# Fitting an antibody to a Streptomycetaceae carrier domain

A phenylalanine on one of the target's helices offers a broad, nonpolar ring for an antibody to gather around. It belongs to a carrier domain-containing protein from Streptomycetaceae, where it lies in a hydrophobic patch bordered by polar and charged residues. All structures and binding changes here come from a computational model, with nothing measured.

Target sequence: MSTGTQLRQELTDMWQEIFAVPDEEFDSEESLFEAGGTSLQAVQLMTRIEEAYGVQIPLPVVFAEGSVDRLAELVEEGLLASLGELSEEEALRMLQEETERAARDA

Starting antibody Fv, heavy and light variable domains: VH: EVQLVQSGAEVKKPGESLKISCKGSGYTSTKYWIGWVRQMPGKGLEWMGDIFPPASVSYYSEKFKVQVTISADKSISTAYLQWSSLKASDTAMYYCARLDVSEHYSYDYWGQGTLVTVSS VL: DIVMTQTPLSLSVTPGQPASISCRSSQSLHSGTKWRSLHWYLQKPGQSPQLLIYEISKRFEGVPDRFSGSGSGTDFTLKISRVEAEDVGVYYCMQLYQSPYTFGQGTKVEIK

In silico complex, binder last:
């Protein structure tokens, strides 16, 4: 099972909880605005995404552009951008910790 | 052609109300907010807030939240900036700008500006 | 609030020479994402601001290739490889990372 499939499913679950939409009526291409969502629901969704993935998507983007399909793309982009922002020291520390952990498990 | 056309210059006295407008054309509005930006005489640019006209959802800078009202009439593709009681310190150039949240993620097209002069 | 600090505030350039404008943010902007990034605007004398560079380094439609943007984290730069007379005006950086969205103070570019 790919990580992209898991991400999309997790976002679908968040969406359905916030909007109370059953599987039969869910549309992964419909934005929060098109679904008739409120600003409160947009804030709830962006907060859940930040808690789950550490990705801060601005309210204007979540509200106007935020379908599950689009949010999956934005979250993936945000995760990749976070990896690119690691300092050399942080990246080296993470590698050293993984090496030490692997050595202990061996 | 994307255009944002603002209402004309205004000369007002302190305490008067004012509503200025920004009419958008040449694009389909479901992906765009309209932002308002203040430029005081001889000064830089200050973001005031945004509105999403299709849903009339506004998002304000805390500095301006109680000083102005941002509204829209989606049937005529127009956003508004409104004061209930102007002060001399509101004298400035006011720009509207289109916030693109799908391609540029920035204010890509700007209105020509509305000069508001408030003097005793 | 994220404070955007531009240097220099004023720049006088001989036509044909390069110019460089610095913009520093008080917090990291996570500069690798489209939606939480740094943009550059030019306000020519008597005109509205116009988008010049978006997402740090991408030129907006119609912007000449003598304009380039770069940077990450807290440090960003706009370069003009050969300044022309039409490039005079005030250059602003702007962050759309976090509300309230903020501009730098502006850098006035003049021809000497």

Numbering runs sequentially along each chain, without a standard antibody scheme. At the start, heavy Trp33, Phe52, Ala55 and Val57 surround that phenylalanine, target Phe63. CDR-H3 covers target Pro60 and Val61, while CDR-L1 reaches target Pro58, Leu74 and the charged border. Each design is made from, and compared with, the best so far, called the template.

## 1. Heavy Ala55→Val / light Gly32→Arg

Predicted binding is essentially unchanged. Heavy Val55 in CDR-H2 meets target Phe33 and Phe63, just as alanine does. In CDR-L1, Arg32 reaches target Gly54 and Val55, where glycine has no lasting contact, but heavy Tyr59 loses target Leu59. Gain and loss may cancel, and the starting design remains the template.

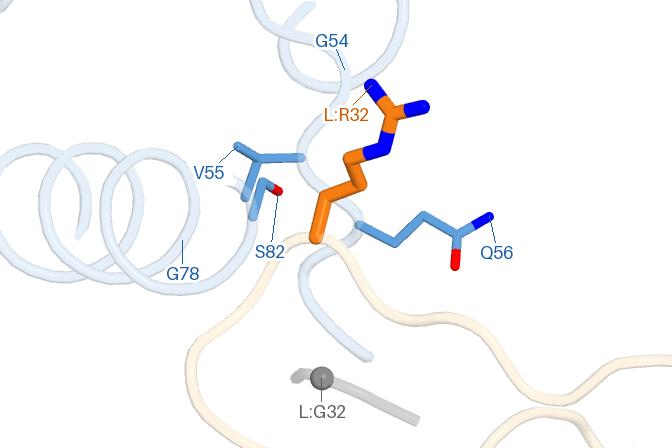
Light Gly32→Arg near target Gly54, Val55 and Gln56, with the old binder laid onto the new pose, the old side chain gray, the new one orange and target residues blue. Dashes in these pictures mark polar contacts in a single prediction; the text follows the consensus of the predictions, so the two can differ.

## 2. Heavy Pro54→Ala / heavy Val57→Leu

Predicted affinity falls. In the template's CDR-H2, Pro54 rests against target Phe33 and Val57 against target Phe63. The variant cannot be placed reliably, so its contacts are unknown. Removing proline may loosen the loop, or the longer leucine may fit poorly.

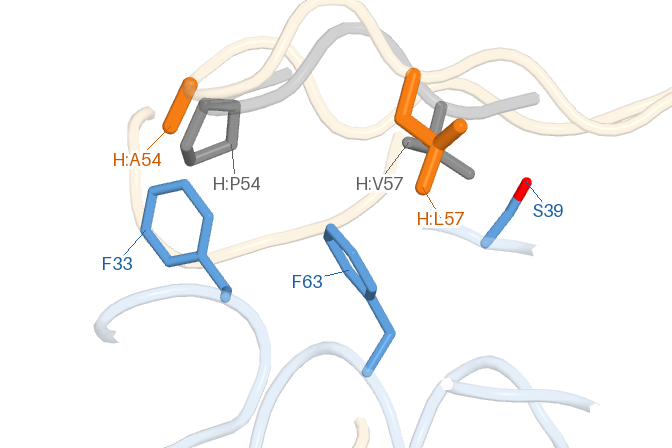
Heavy Pro54→Ala and Val57→Leu beside target Phe33, Ser39 and Phe63.

## 3. Heavy Trp33→Phe / heavy Pro54→Leu

This pair is predicted to destabilize the complex. Trp33 in CDR-H1 lies against target Pro60 and Phe63 and donates a hydrogen bond to the Pro60 backbone. Phenylalanine, smaller and lacking the indole NH, still touches Pro60 but loses both the bond and Phe63. Heavy Leu54 retains proline's contact with target Phe33, so the missing tryptophan is the likelier cause, though it is not tested alone.

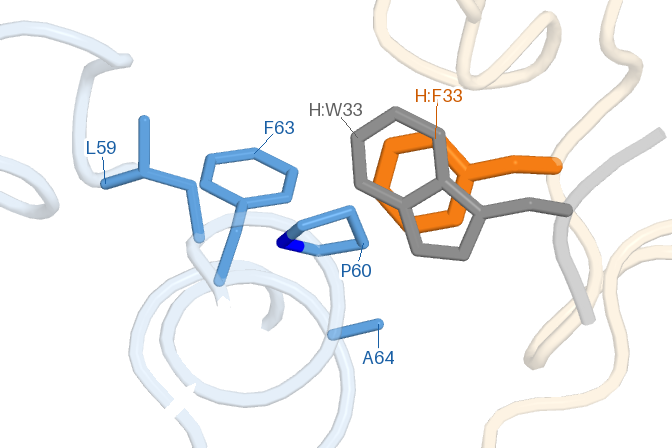
Heavy Trp33→Phe with target Leu59, Pro60, Phe63 and Ala64.

## 4. Heavy Val57→Leu / heavy Ser102→Thr

Predicted binding is reduced. In the template, heavy Val57 contacts target Phe63, and Ser102 in CDR-H3 grazes target Glu65 and Arg70. No dependable structure emerges for the variant. Leucine at heavy 57 recurs from design 2, suggesting a poor fit, but each time another mutation accompanies it.

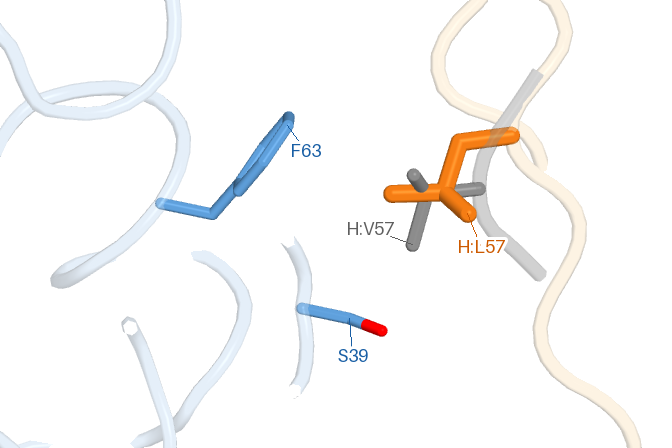
Heavy Val57→Leu next to target Ser39 and Phe63.

## 5. Heavy Phe52→Leu / heavy Val101→Leu

Predicted affinity falls sharply. Phe52 in CDR-H2 normally nestles among target Phe33, Phe63 and Ala64, while Val101 in CDR-H3 covers target Pro60 and Val61. The new arrangement is uncertain. Both replacements are hydrophobic, so shape probably matters here as well as greasiness.

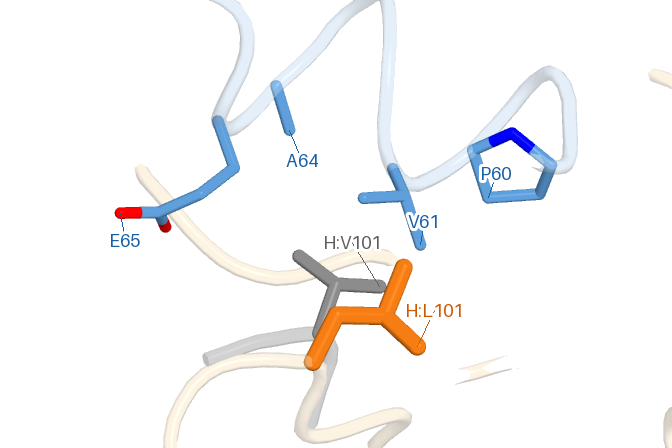
Heavy Val101→Leu near target Pro60, Val61 and Ala64, with the variant laid onto the earlier pose.

## 6. Heavy Leu99→Ile / light Ser31→Gly

These mutations are expected to reduce affinity greatly. The template's Leu99, in CDR-H3, touches target Pro60, and light Ser31 only brushes target Glu85. Isoleucine branches closer to the backbone and glycine adds flexibility, so either could disturb its loop. Without a trustworthy pose, the contacts cannot explain so large a loss.

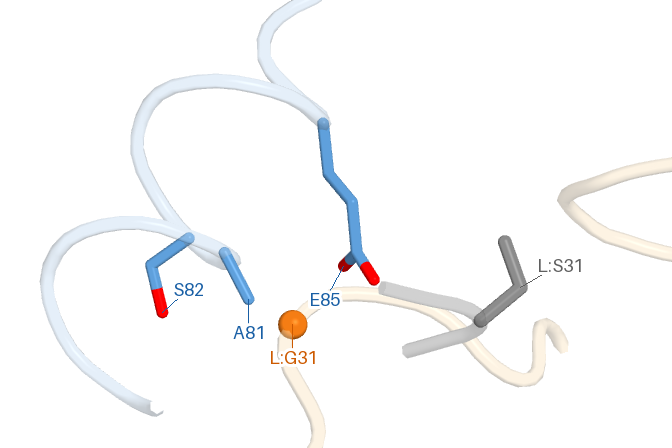
Light Ser31→Gly near target Ala81, Ser82 and Glu85, with the variant laid onto the earlier pose.

## 7. Heavy Ser102→Tyr / heavy Tyr105→Ile

Predicted binding is much reduced. Within CDR-H3, a bulky ring replaces the small serine near target Glu65 and Arg70, and the ring lying against target Val61 disappears. Crowding or lost coverage could be responsible, although the variant's placement is too uncertain to tell.

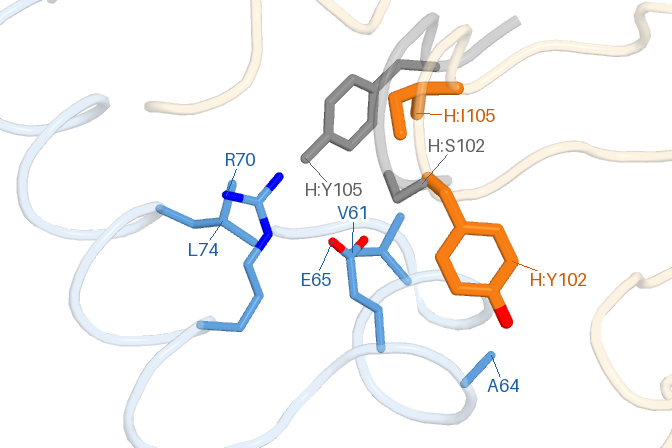
Heavy Ser102→Tyr and Tyr105→Ile with target Val61, Glu65 and Arg70.

## 8. Heavy Ala55→Phe / heavy Tyr105→Met

The combination is predicted to destabilize the complex, and it yields no reliable pose. Heavy Ala55 sits against target Phe33 and Phe63, a spot that appears to tolerate valine but may lack room for a ring. Flexible methionine may also cover target Val61 less well than tyrosine does.

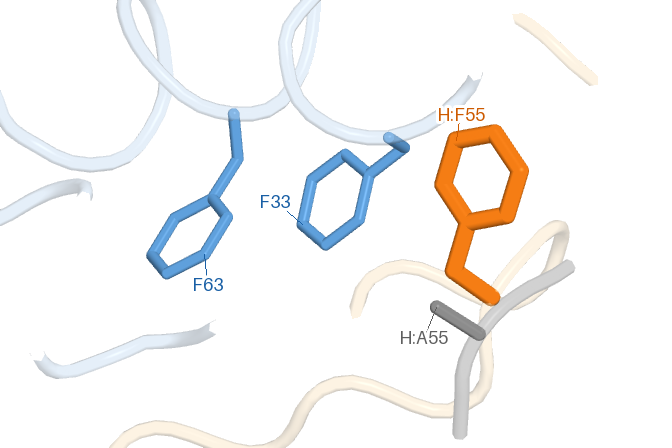
Heavy Ala55→Phe beside target Phe33 and Phe63.

## 9. Heavy Tyr59→Val / light Gly32→Leu

Predicted affinity stays about level. Tyr59 in CDR-H2 leans on target Leu59 and Pro60, whereas valine scarcely reaches Leu59. Light Leu32 adds only a glancing contact with target Glu85. The tyrosine's packing seems dispensable, unless the leucine compensates. Neither mutation is kept.

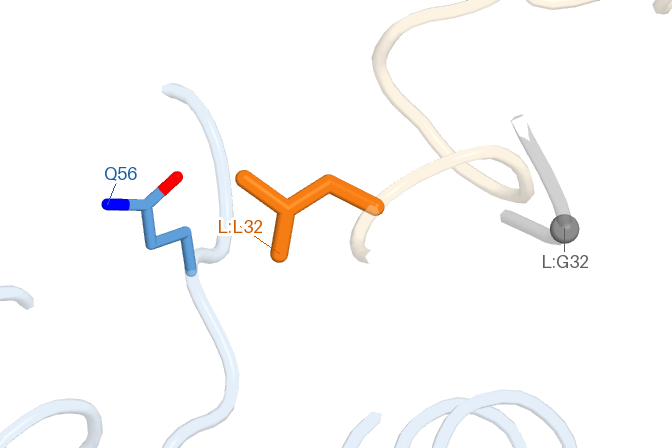
Light Gly32→Leu near target Gln56, with the old binder laid onto the new pose.

## 10. Heavy Pro54→Ile / heavy Val101→Trp

A steep fall in predicted affinity follows. The template uses these positions to touch target Phe33 and the Pro60–Val61 stretch, respectively, and the new contacts are unresolved. Tryptophan may be too large for valine's place, while losing proline could again alter CDR-H2.

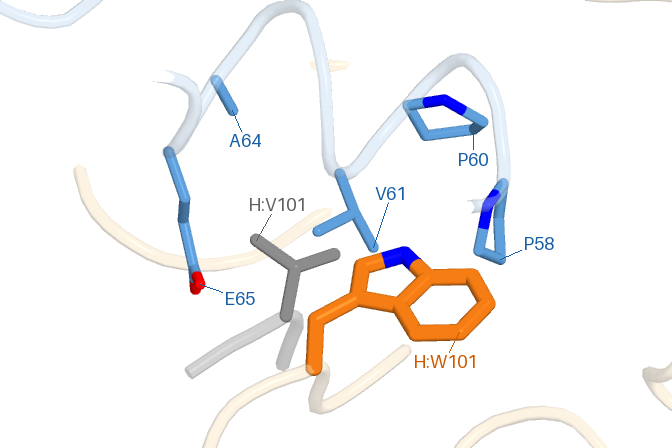
Heavy Val101→Trp among target Pro58, Pro60, Val61, Ala64 and Glu65.

## 11. Light Ser31→Glu / light Lys34→Val

Predicted binding is improved. Lys34 in CDR-L1 touches target Glu77 but brings its positive charge close to target Arg70. Neutral valine makes only slight contact with target Gln56, Leu74 and Glu77, and light Glu31, like serine, merely skims target Glu85.

Hydrogen bonds appear elsewhere: heavy Ser102 bonds to target Glu65 and makes a backbone bond with Arg70, and the backbones of light Gly32 and target Gln56 pair up. Relief of charge repulsion plausibly lets the loops settle, though the mutations are not separated. Both enter the template.

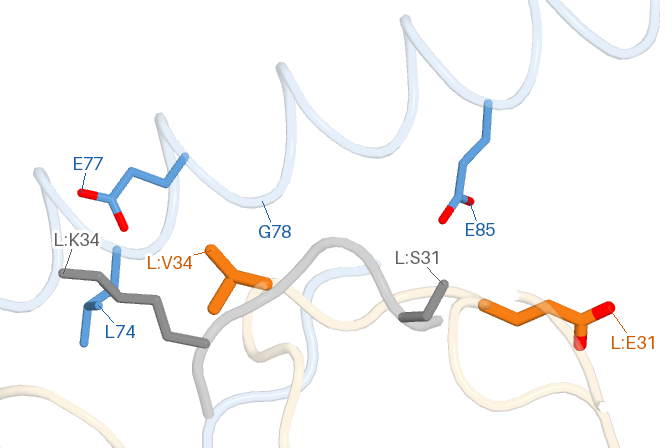
Light Ser31→Glu and Lys34→Val near target Leu74, Glu77 and Glu85, with the old binder laid onto the new pose.

## 12. Light Glu31→Ser / light Val34→Tyr

This design is expected to reduce affinity. The restored light Ser31 forms a hydrogen bond with target Glu85, but light Tyr34 finds no steady partner and the pose shifts. The bonds from heavy Ser102 to target Glu65 and from light Gly32 to target Gln56 vanish, as does light Trp35's contact with target Val61. Tyrosine may be too bulky here, and the template keeps Glu31 and Val34.

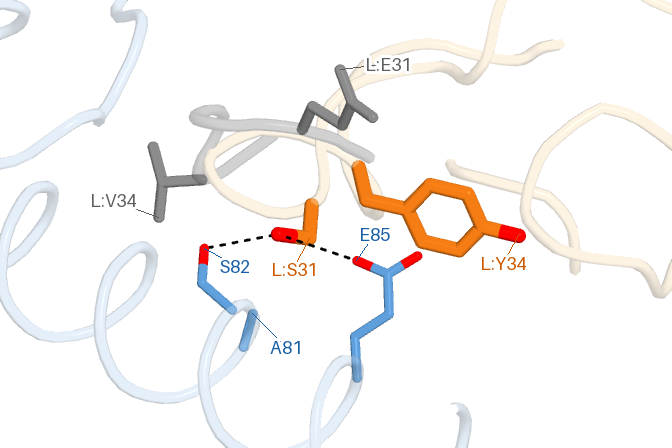
Light Glu31→Ser and Val34→Tyr near target Ala81, Ser82 and Glu85, with the old binder laid onto the new pose.

## 13. Heavy Val57→Glu / light Trp35→Phe

Predicted affinity rises. Heavy Glu57 preserves the contact with target Phe63 and adds a hydrogen bond to target Ser39. Glutamate seems suited to this boundary, since its carbon stem can lie against a ring while its tip accepts a bond, which neither valine nor leucine can do. Light Phe35 retains tryptophan's contacts with target Pro58 and Val61 but gives up Leu74 in this model. Both mutations carry forward, their separate contributions unknown.

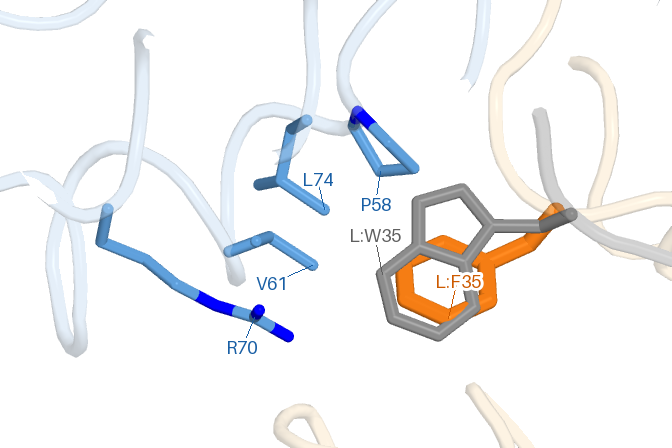
Light Trp35→Phe with target Pro58, Val61, Arg70 and Leu74.

## 14. Heavy Ser106→Tyr / light Thr33→Ser

Together these are predicted to stabilize the complex. Neither residue at heavy 106, in CDR-H3, touches the target consistently, and light Ser33 only grazes target Gln56, whose backbone the threonine hydrogen-bonds. Heavy Trp33 gains contact with target Ala64, while heavy Ser102 trades its bond to target Glu65 for simple packing. These contacts do not readily explain the gain, which may come from loop shape. The pair joins the template.

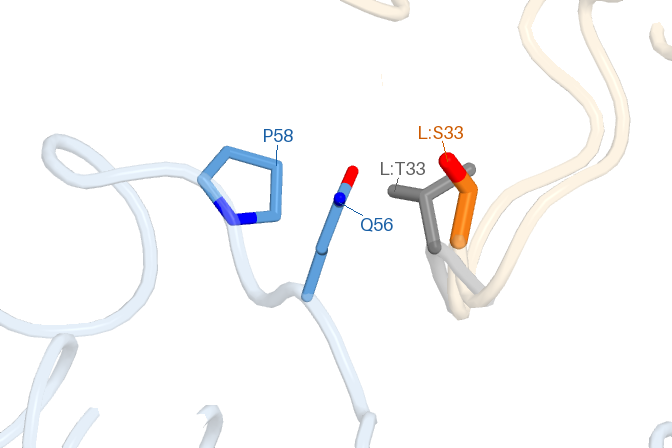
Light Thr33→Ser beside target Gln56 and Pro58.

## 15. Heavy Phe52→Met / heavy Val101→Ser

Predicted binding is strongly reduced. Heavy Met52 still meets target Phe33, Phe63 and Ala64, and heavy Ser101 still meets target Pro60 and Val61. Heavy Trp33 loses target Ala64, while heavy Lys31 and Leu99 pick up target Glu65 and Pro60, respectively. The loss probably reflects contact quality: methionine lacks a flat aromatic face, and serine puts a hydroxyl against nonpolar surface. The template stands.

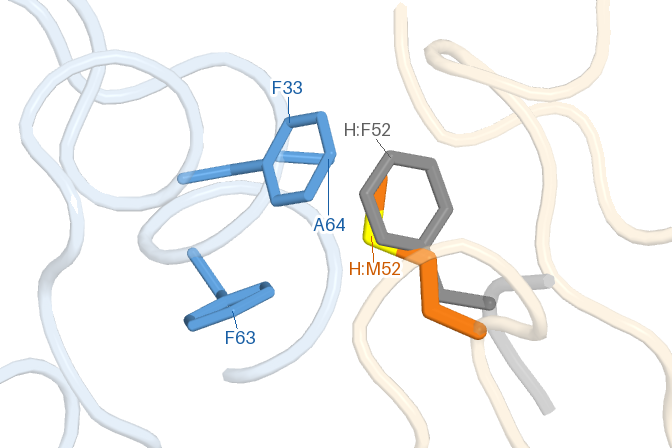
Heavy Phe52→Met among target Phe33, Phe63 and Ala64.

## What this target wants from a binder

Design 14 is the best overall, with predicted binding far better than the start's. It carries heavy Val57→Glu / Ser106→Tyr and light Ser31→Glu / Thr33→Ser / Lys34→Val / Trp35→Phe.

Final sequence: VH: EVQLVQSGAEVKKPGESLKISCKGSGYTSTKYWIGWVRQMPGKGLEWMGDIFPPASESYYSEKFKVQVTISADKSISTAYLQWSSLKASDTAMYYCARLDVSEHYYYDYWGQGTLVTVSS VL: DIVMTQTPLSLSVTPGQPASISCRSSQSLHEGSVFRSLHWYLQKPGQSPQLLIYEISKRFEGVPDRFSGSGSGTDFTLKISRVEAEDVGVYYCMQLYQSPYTFGQGTKVEIK

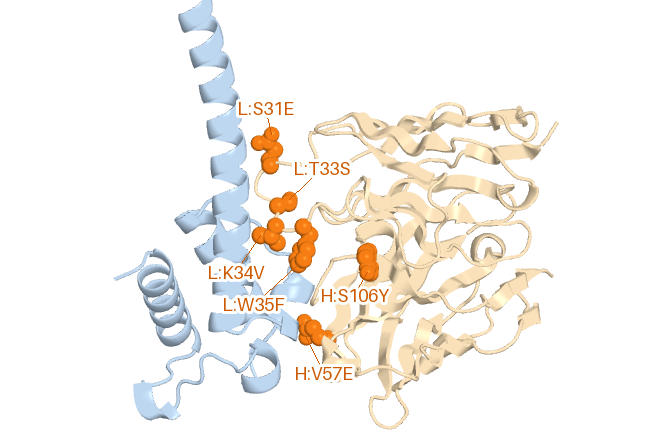
The whole final complex, with the target pale blue, the binder pale orange and side chains that differ from the start as orange spheres.

The predictions favor keeping the hydrophobic core. Heavy Trp33 supplies both packing and a hydrogen bond at target Pro60. Aromatic heavy Phe52, with Pro54 and a small residue at 55, faces target Phe33 and Phe63. Compact heavy Val101 and the rings of heavy Tyr105 and light Phe35 cover the surface formed by target Pro58, Pro60 and Val61.

Around that core, they favor polar partners: heavy Glu57 for target Ser39, a small heavy Ser102 by target Glu65 and Arg70, and a CDR-L1 backbone paired with target Gln56, apparently helped by a small, neutral residue at light 34. The final model also has a salt bridge from heavy Lys31 to target Glu65 and a hydrogen bond from light His30 to target Glu85.

Because the mutations come in pairs, preferences at single positions remain inferences. With that caution, the predictions argue against positive charge or a bulky ring at light 34, against removing the rings at heavy 52 and 105, and against larger or polar replacements for heavy Val101.